# Residue Changes at a Strand-Rich Face of a Campylobacterota Outer Membrane Protein

An aspartate set beside two tyrosines is the most distinctive feature of this site. It offers a binder negative charge and aromatic surface in the same small area. The target is an outer membrane protein beta-barrel domain-containing protein from Campylobacterota, and the binder is an 80-residue, three-helix minibinder. No binding was measured here: the structures and the outcomes alike were computed.

Target sequence: MVKKLGMVLLCTALGSSVYARDISESQKFIGVEVSITEVQGNQPSDTSHDQSYGLRVGAQNEKWRTMFTLNYFDSGEHNVEKLFLSVDYFFLKSDMMDNYALQPYLGVNVGYMNFESTGGIDASGFLYGAQAGVVIDVTDEVGFDVGYRYSLSSADELDHTGDVVFGINYQY

Starting binder sequence: QTPKQKRRKKIRKAIIRFAREFLRFIIEKLKKRPDNSPKIKIAIKITEALLKLLEVLEENIDSPKAVSKAAKAFVKVLNQ

Predicted structure:
Amino acid sequence: MVKKLGMVLLCTALGSSVYARDISESQKFIGVEVSITEVQGNQPSDTSHDQSYGLRVGAQNEKWRTMFTLNYFDSGEHNVEKLFLSVDYFFLKSDMMDNYALQPYLGVNVGYMNFESTGGIDASGFLYGAQAGVVIDVTDEVGFDVGYRYSLSSADELDHTGDVVFGINYQY
Amino acid sequence: QTPKQKRRKKIRKAIIRFAREFLRFIIEKLKKRPDNSPKIKIAIKITEALLKLLEVLEENIDSPKAVSKAAKAFVKVLNQ
Repeated sequence: MVKKLGMVLLCTALGSSVYARDISESQKFIGVEVSITEVQGNQPSDTSHDQSYGLRVGAQNEKWRTMFTLNYFDSGEHNVEKLFLSVDYFFLKSDMMDNYALQPYLGVNVGYMNFESTGGIDASGFLYGAQAGVVIDVTDEVGFDVGYRYSLSSADELDHTGDVVFGINYQY
Repeated sequence: QTPKQKRRKKIRKAIIRFAREFLRFIIEKLKKRPDNSPKIKIAIKITEALLKLLEVLEENIDSPKAVSKAAKAFVKVLNQ
């Protein structure tokens, strides 16, 4: 019950933020990501680490980023397909190392996942969590994103996932 | 392989192929910049390394060593 209520509140907050934003003042983006992913099942020994990869789209301004992410993890023994909606807050901006623009962020995510195991476990559920990282604008059109995304699962078979994310966005 | 597993592999390959074409697009955009700054050169190198990483992942999609091979290829490009 508490997990489900928390998920409803996060979805409401994310939906309200997207609705309230002025899209004409936003920079849109499309991008790709590669991540190093931990998938933790409901038993301590039910864990896997492997690469995942995905696609992202969204909109951002100087303070906020709203993003949809599709991410696929396949270690051969486990498959996790994830869809995220996230909102990030950029809380500092500075120039570093020959004019790189750094935009550290904190954010929240909600999503949906499908988890399968070759051992016969098959589950679906919602994801919800938080993320932190930095966006590095190389040009006005190209940004790099390095971050960590952590999500709890509503399904009993999956406890959480953690992603160390490297992304590249085309911003327009 | 089950029909569900075949479909998932097809989707995975399609995502990797799209990501590779996207990275080539990014490299082209960066190379067309009029400034020849160190940050542009570094960004191109990083993007090329990631492109190579995805190439190796796709070529070795069924191999248990795909991630290791891809990581080595990534580092090799960064050191060129």

The aspartate is Asp74 of the target, and its aromatic neighbors are Tyr53 and Tyr72. Glu81 and Glu116 add further negative charge nearby. Elsewhere the site is largely nonpolar, with Val32, Val34, Val142, Phe144, Ile168 and Tyr170 on strands. In the starting design, binder helix 1 crossed both regions, helix 2 lay mainly over the nonpolar strands, and helix 3 touched Gln51. This design was the first incumbent.

## The Nonpolar Strands Under Helices 1 and 2

The first variant combined three binder mutations: Ala19 to Lys, Lys29 to Gln and Ile40 to Leu. It was predicted to bind far more weakly than the incumbent, which was retained. Ala19 had rested against target Val32, while Lys29 had paired with Glu141 and lain along Tyr170. Ile40 had made only slight contact with Val138 and Thr139. The model gave no reliable pose for the variant, so its new contacts cannot be read. A long, charged lysine replacing a small alanine beside a valine is one plausible cause, but the three mutations were not separated.

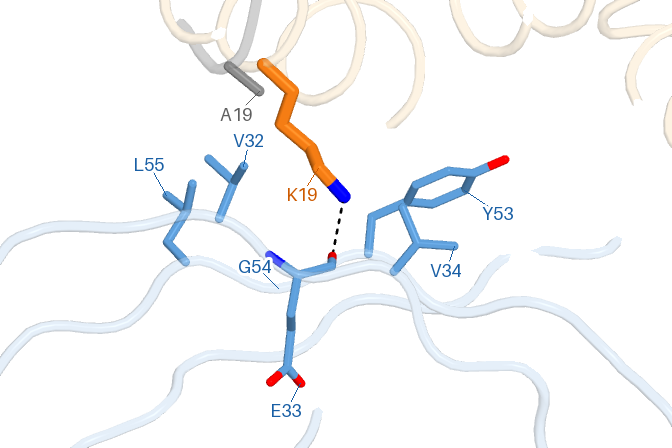
Close-up of Ala19 to Lys near target Val32, Val34 and Tyr53, with the old side chain gray, the new one orange and target residues blue. These views use one predicted model apiece and draw its polar contacts as dashes; the text follows the consensus of the predictions, so the two can differ.

The next variant carried Ile46 to Phe, Thr47 to Phe and Leu54 to Ile, all on helix 2. It underperformed the incumbent in silico by a wide margin and was set aside. Phe46 kept its contact with target Phe144 but lost Phe166, whereas Phe47 kept Ile168 and added Val142. Ile54 lost the slight contact Leu54 had made with Val34. Farther away, Arg12 lost its salt bridge with Asp74 and Arg8 lost one with Glu81. The added aromatic bulk may have disturbed the fit of the helices, although no single mutation can be blamed.

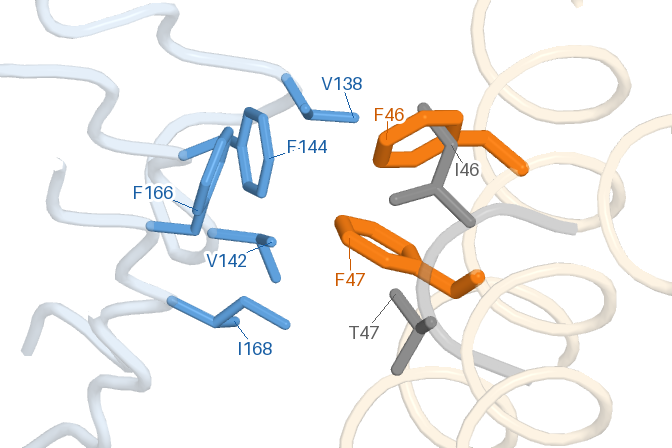
Close-up of Thr47 to Phe and Ile46 to Phe beside target Val142, Phe144, Phe166 and Ile168.

Phe18 to Ile and Phe22 to Ile were then tested together on helix 1. The pair gave a predicted gain and became the new incumbent. Ile18 still covered target Leu55. Phe22 had touched Ile30, Gly31, Val32, Ile168 and Tyr170, but Ile22 kept only Ile30 and Val32. Nearby, Ile15 gained Leu70, while Lys29 lost its salt bridge with Glu141. Isoleucine preserved the nonpolar character of both positions, but the shorter contact list does not explain the improvement.

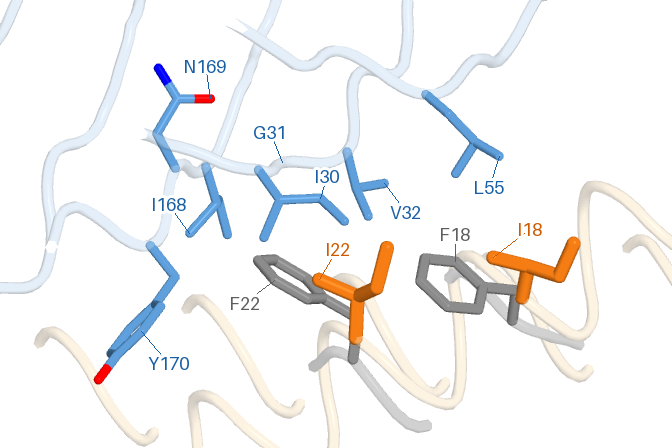
Close-up of Phe22 to Ile and Phe18 to Ile near target Ile30, Val32, Leu55, Ile168 and Tyr170.

## The Acidic Patch and the Gln51 Edge

The next variant joined Arg12 to Tyr on helix 1 with Leu53 to Val on helix 2. The combination was computed to be strongly unfavorable, and the incumbent stood. Arg12 had contacted target Tyr53 and Tyr72 and formed a salt bridge with Asp74. Tyr12 stayed against Tyr72 and Asp74 and gained a hydrogen bond to Glu81, but gave up the salt bridge and Tyr53. Val53, like Leu53, made little contact with Gln51. Since losses and gains were mixed, the contacts do not settle the cause.

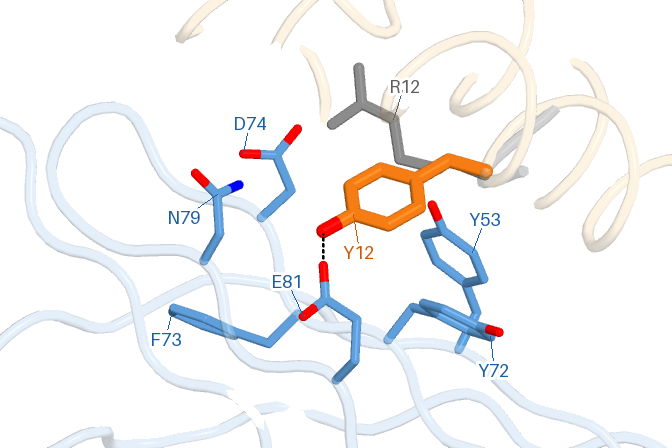
Close-up of Arg12 to Tyr among target Tyr53, Tyr72, Asp74 and Glu81.

Ile11 to Arg, Leu57 to Arg and Val67 to Ser came next, one on each helix. This variant was predicted to boost binding by a large margin and replaced the incumbent. Ile11 had made only slight contact with target Tyr72, whereas Arg11 formed a salt bridge with Glu81. Arg57 formed a hydrogen bond to Gln51 and lay against Tyr53, where Leu57 had contributed little. Ser67 kept the contact with Gln51, adding a hydrogen bond to Asp50 and one from its own backbone to Gln51. Polar and positively charged groups plausibly suited this polar, acidic edge better than aliphatic ones, though the credit belongs to the trio.

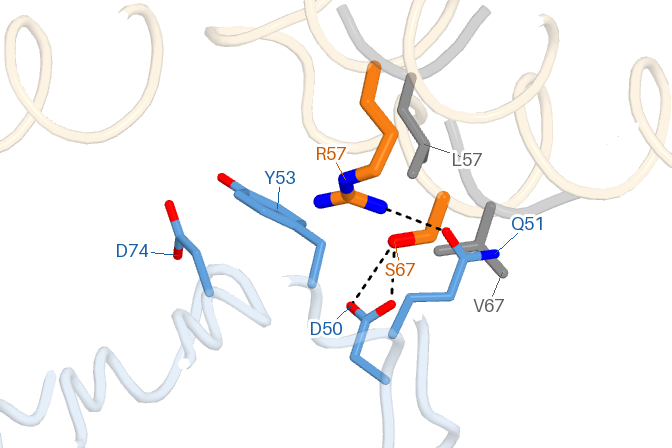
Close-up of Val67 to Ser and Leu57 to Arg near target Asp50, Gln51 and Tyr53.

Arg33 to Glu, in the loop after helix 1, was paired with Ala70 to Gly on helix 3. The variant was predicted to perform on a par with the incumbent and was not adopted. Arg33 had touched target Thr139 and formed a salt bridge with Asp140. Glu33 kept Thr139 but lost that pairing and sat near the like-charged Glu141. Gly70 lost a slight contact with Gln51. The unchanged result suggests that the Arg33 salt bridge contributed little to the prediction.

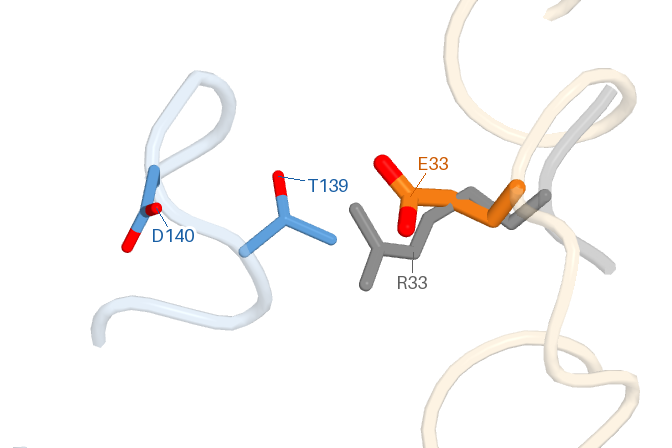
Close-up of Arg33 to Glu near target Thr139 and Asp140.

## The Central Helix Contacts

Ala19 to Phe, Lys29 to Phe and Thr47 to Leu were combined in the next variant. The set was predicted to diminish binding severely, so the incumbent was kept. Phe19 left target Val32 for Tyr53, Gly54, Leu55 and Tyr72, and the whole binder shifted. Phe29 still met Tyr170, and Leu47 still met Ile168. Arg8 lost its salt bridge with Glu81 and its contact with Asn79. The much larger side chain at position 19 may have forced the shift, but the other two mutations leave this uncertain.

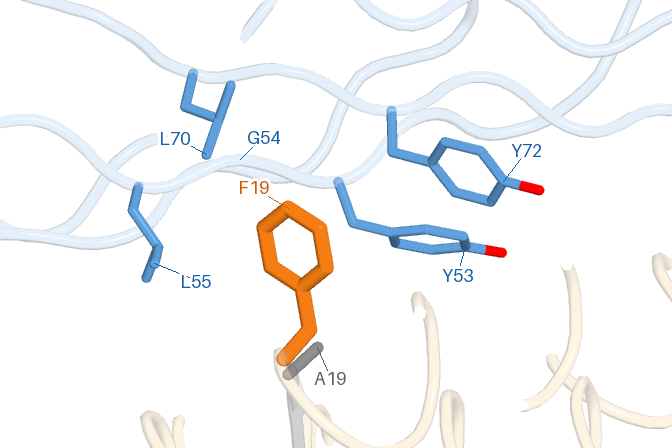
Close-up of Ala19 to Phe near target Tyr53, Leu55 and Tyr72, with the old binder laid onto the new pose.

Another variant carried Arg8 to Lys, Leu30 to Tyr and Ile46 to Met. No meaningful change in binding was predicted, and the incumbent remained. Lys8 kept a salt bridge with target Glu116 but lost the one with Glu81, while forming hydrogen bonds to Asn79 and Asn114. Tyr30 kept Val142 and added hydrogen bonds to Thr139 and Glu141. Met46 stayed against Phe144. Ile26, however, lost Val142 and Ile168, which may have offset the new polar contacts.

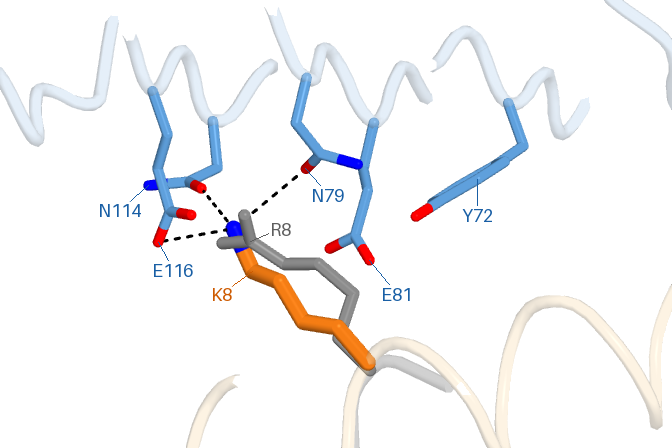
Close-up of Arg8 to Lys near target Asn79, Glu81, Asn114 and Glu116.

Phe25 to Glu, Leu53 to Phe and Leu54 to Lys were introduced together. Binding was predicted to be far weaker, and none of the three was carried forward. Phe25 had covered target Tyr170, but Glu25 made no lasting contact. Phe53 kept Val34 and reached Gln51. Leu54 had rested on Tyr53, while Lys54 only grazed several residues, including Val32 and Val34. Placing charges at two positions that had made nonpolar contacts is a likely liability, though the data do not apportion the loss.

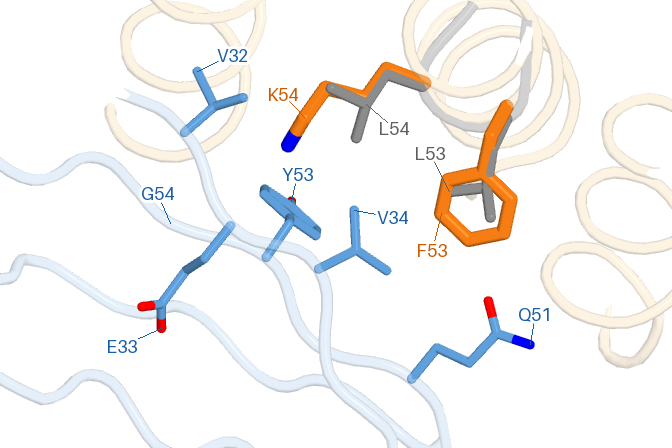
Close-up of Leu54 to Lys and Leu53 to Phe near target Val34, Gln51 and Tyr53.

Leu23 to Trp on helix 1 was then joined with Ile46 to Lys on helix 2. The variant fell far below the incumbent in silico and was dropped. Trp23 retained target Val32 and spread onto Glu33, Val34 and Ile168. Meanwhile Ala19 lost Val32 and Leu50 lost Val34, and Lys46 remained against Phe144. The bulky tryptophan may have crowded out its neighbors, but the lysine beside a nonpolar ring is an equally open explanation.

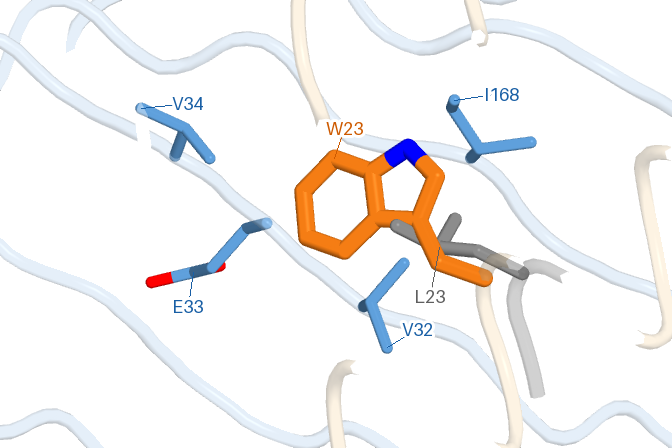
Close-up of Leu23 to Trp near target Val32, Glu33, Val34 and Ile168.

## The Asp74 to Glu81 Region and Its Surroundings

Arg8 to Phe, Arg12 to Met and Arg33 to His formed the next variant. It outperformed the incumbent in silico and took its place. Arg8 had bridged target Glu81 and Glu116. Phe8 instead lay across Tyr72, Phe73, Asp74, Asn79, Val80 and Glu81. Met12 lost the salt bridge with Asp74 but touched Tyr53, Tyr72 and Asp74, while Lys9 formed a new salt bridge with Asp74. His33 kept Thr139 without pairing with Asp140. Broader nonpolar contact, with Lys9 still answering the acid, may account for the gain, which belongs to all three mutations.

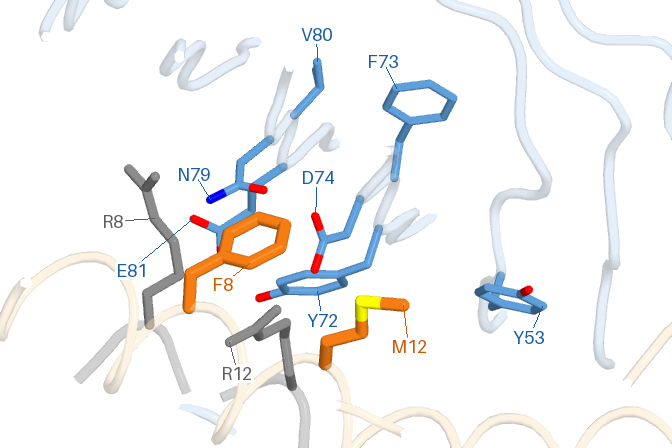
Close-up of Arg8 to Phe and Arg12 to Met near target Tyr53, Tyr72, Asp74 and Glu81.

Lys9 to Asp, Leu50 to Phe and Ser67 to Ala followed. Predicted binding was essentially unchanged, and the incumbent was retained. Asp9 replaced a salt bridge with like charge near target Asp74, but Gln5 gained hydrogen bonds to Asp74 and Asn79. Phe50 kept Val34 and Ile168 and added Phe166. Ala67 lost the hydrogen bond to Asp50 yet kept its backbone hydrogen bond to Gln51. The new Gln5 and Phe50 contacts may have compensated for the losses.

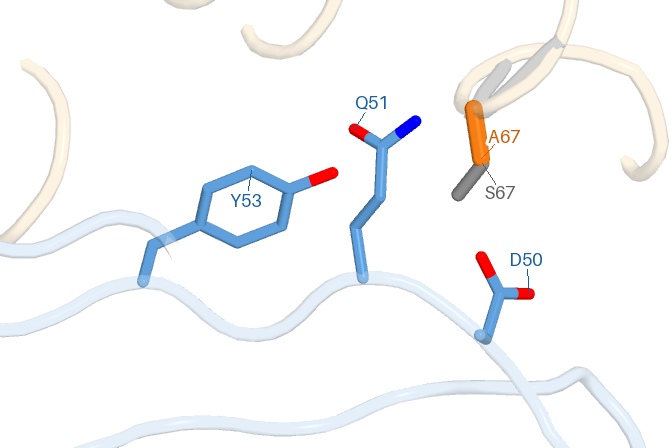
Close-up of Ser67 to Ala near target Asp50, Gln51 and Tyr53.

Phe8 to His was tested with Lys32 to Asn. The variant was computed to be neither favorable nor unfavorable, and the incumbent stayed. His8 covered nearly the same target residues as Phe8, from Tyr72 to Glu81, and its side chain formed a hydrogen bond to the backbone of Phe73. Residue 32 made no lasting contact in either form. Histidine is also aromatic, which may be why it substituted so evenly.

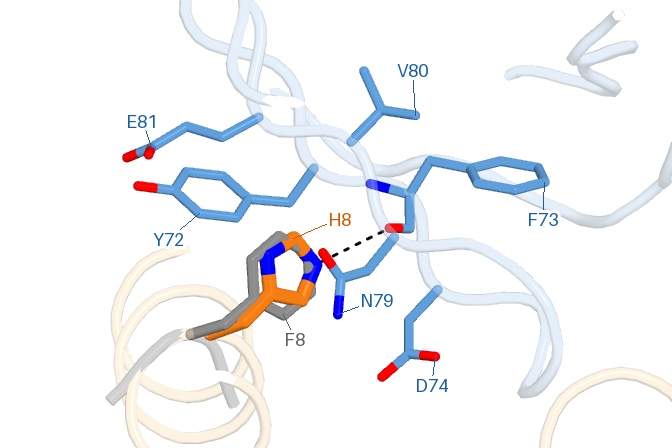
Close-up of Phe8 to His near target Tyr72, Phe73, Asp74, Asn79 and Glu81.

Arg7 to His, Phe8 to Leu and Lys39 to Ala were examined next. They produced no predicted gain or loss of note, and the incumbent was unchanged. Leu8 held only target Asn79 and Glu81. Ala39 kept Tyr100 but lost Asn99 and the side-chain hydrogen bonds to the backbones of Asn99 and Val138. Residue 7 lacked lasting contact before and after. New hydrogen bonds from Thr2 to Glu116 and from Gln5 to Asn79 may have offset these losses.

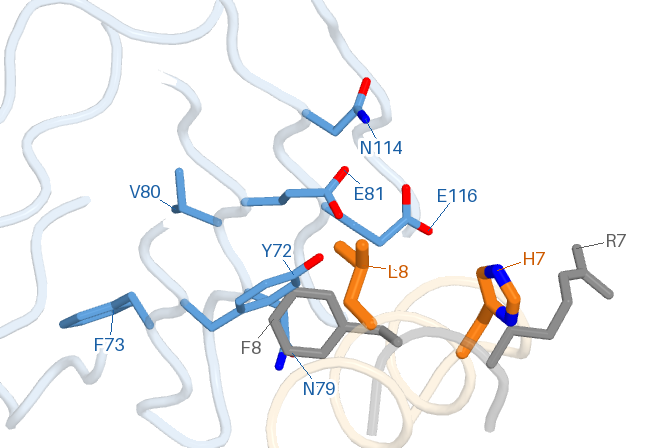
Close-up of Phe8 to Leu and Arg7 to His near target Tyr72, Asn79, Glu81 and Glu116.

Lys29 to Arg, Ile42 to Thr and Ser67 to Asp made up the following variant. It was predicted to match the incumbent, which therefore stayed in place. Arg29 exchanged contact with target Tyr170 for a salt bridge with Glu141. Thr42 lost a slight contact with Tyr100. Asp67 sat near like-charged Asp50 but kept its backbone hydrogen bond to Gln51 and gained a hydrogen bond to Tyr53. That new bond may have balanced the charge repulsion.

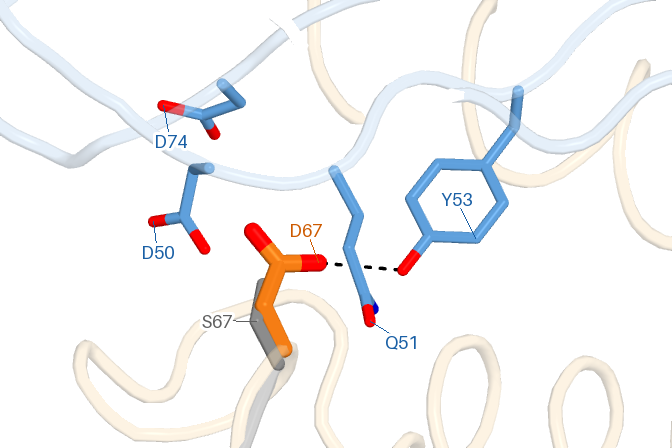
Close-up of Ser67 to Asp near target Asp50, Gln51 and Tyr53.

## The Complete Interface

The overall best was the variant carrying Phe8, Met12 and His33 on top of Ile18, Ile22, Arg11, Arg57 and Ser67. It was predicted to bind far more tightly than the starting design.

Final binder sequence: QTPKQKRFKKRMKAIIRIAREILRFIIEKLKKHPDNSPKIKIAIKITEALLKLLEVREENIDSPKASSKAAKAFVKVLNQ

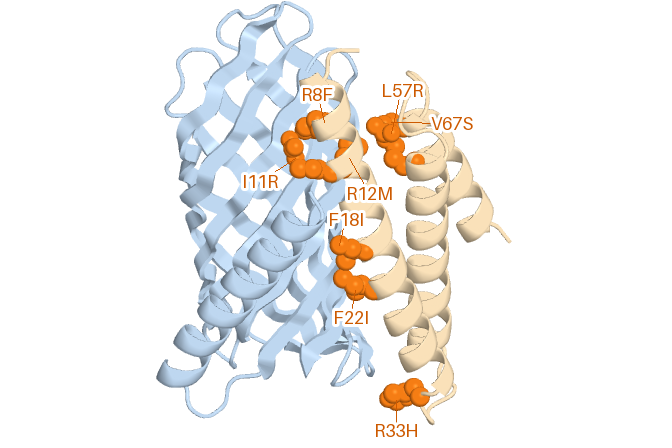
The whole final complex, with the target pale blue, the binder pale orange and side chains that differ from the start shown as orange spheres.

## What This Target Wants from a Binder

The predictions favor a nonpolar core with selected polar contacts at its edge. On helix 1, isoleucine at positions 18 and 22 suited the strands around Leu55, Ile30 and Val32. Ala19 is best kept small: lysine and phenylalanine there both appeared in much weaker variants, though always with other mutations. Leu23 and Phe25 should stay nonpolar, with caution about tryptophan at 23.

On helix 2, the predictions favor keeping Thr47, Leu53 and Leu54, since every variant that changed them fared far worse in combination. Position 46 accepted methionine, while phenylalanine and lysine there accompanied large losses. Leu50 tolerated phenylalanine.

Near the acids, Arg11 toward Glu81 and Arg57 toward Gln51 and Tyr53 belonged to the largest single step. Ser67 shared in it, but alanine and aspartate later matched serine. Position 8 accepted phenylalanine, histidine or leucine, and methionine at 12 served better than tyrosine in the combinations tried. A salt bridge to Asp74 appears useful but not essential, because Lys9 to Asp was tolerated. The main things to avoid are charge against the nonpolar strands and added bulk where the helices already sit close.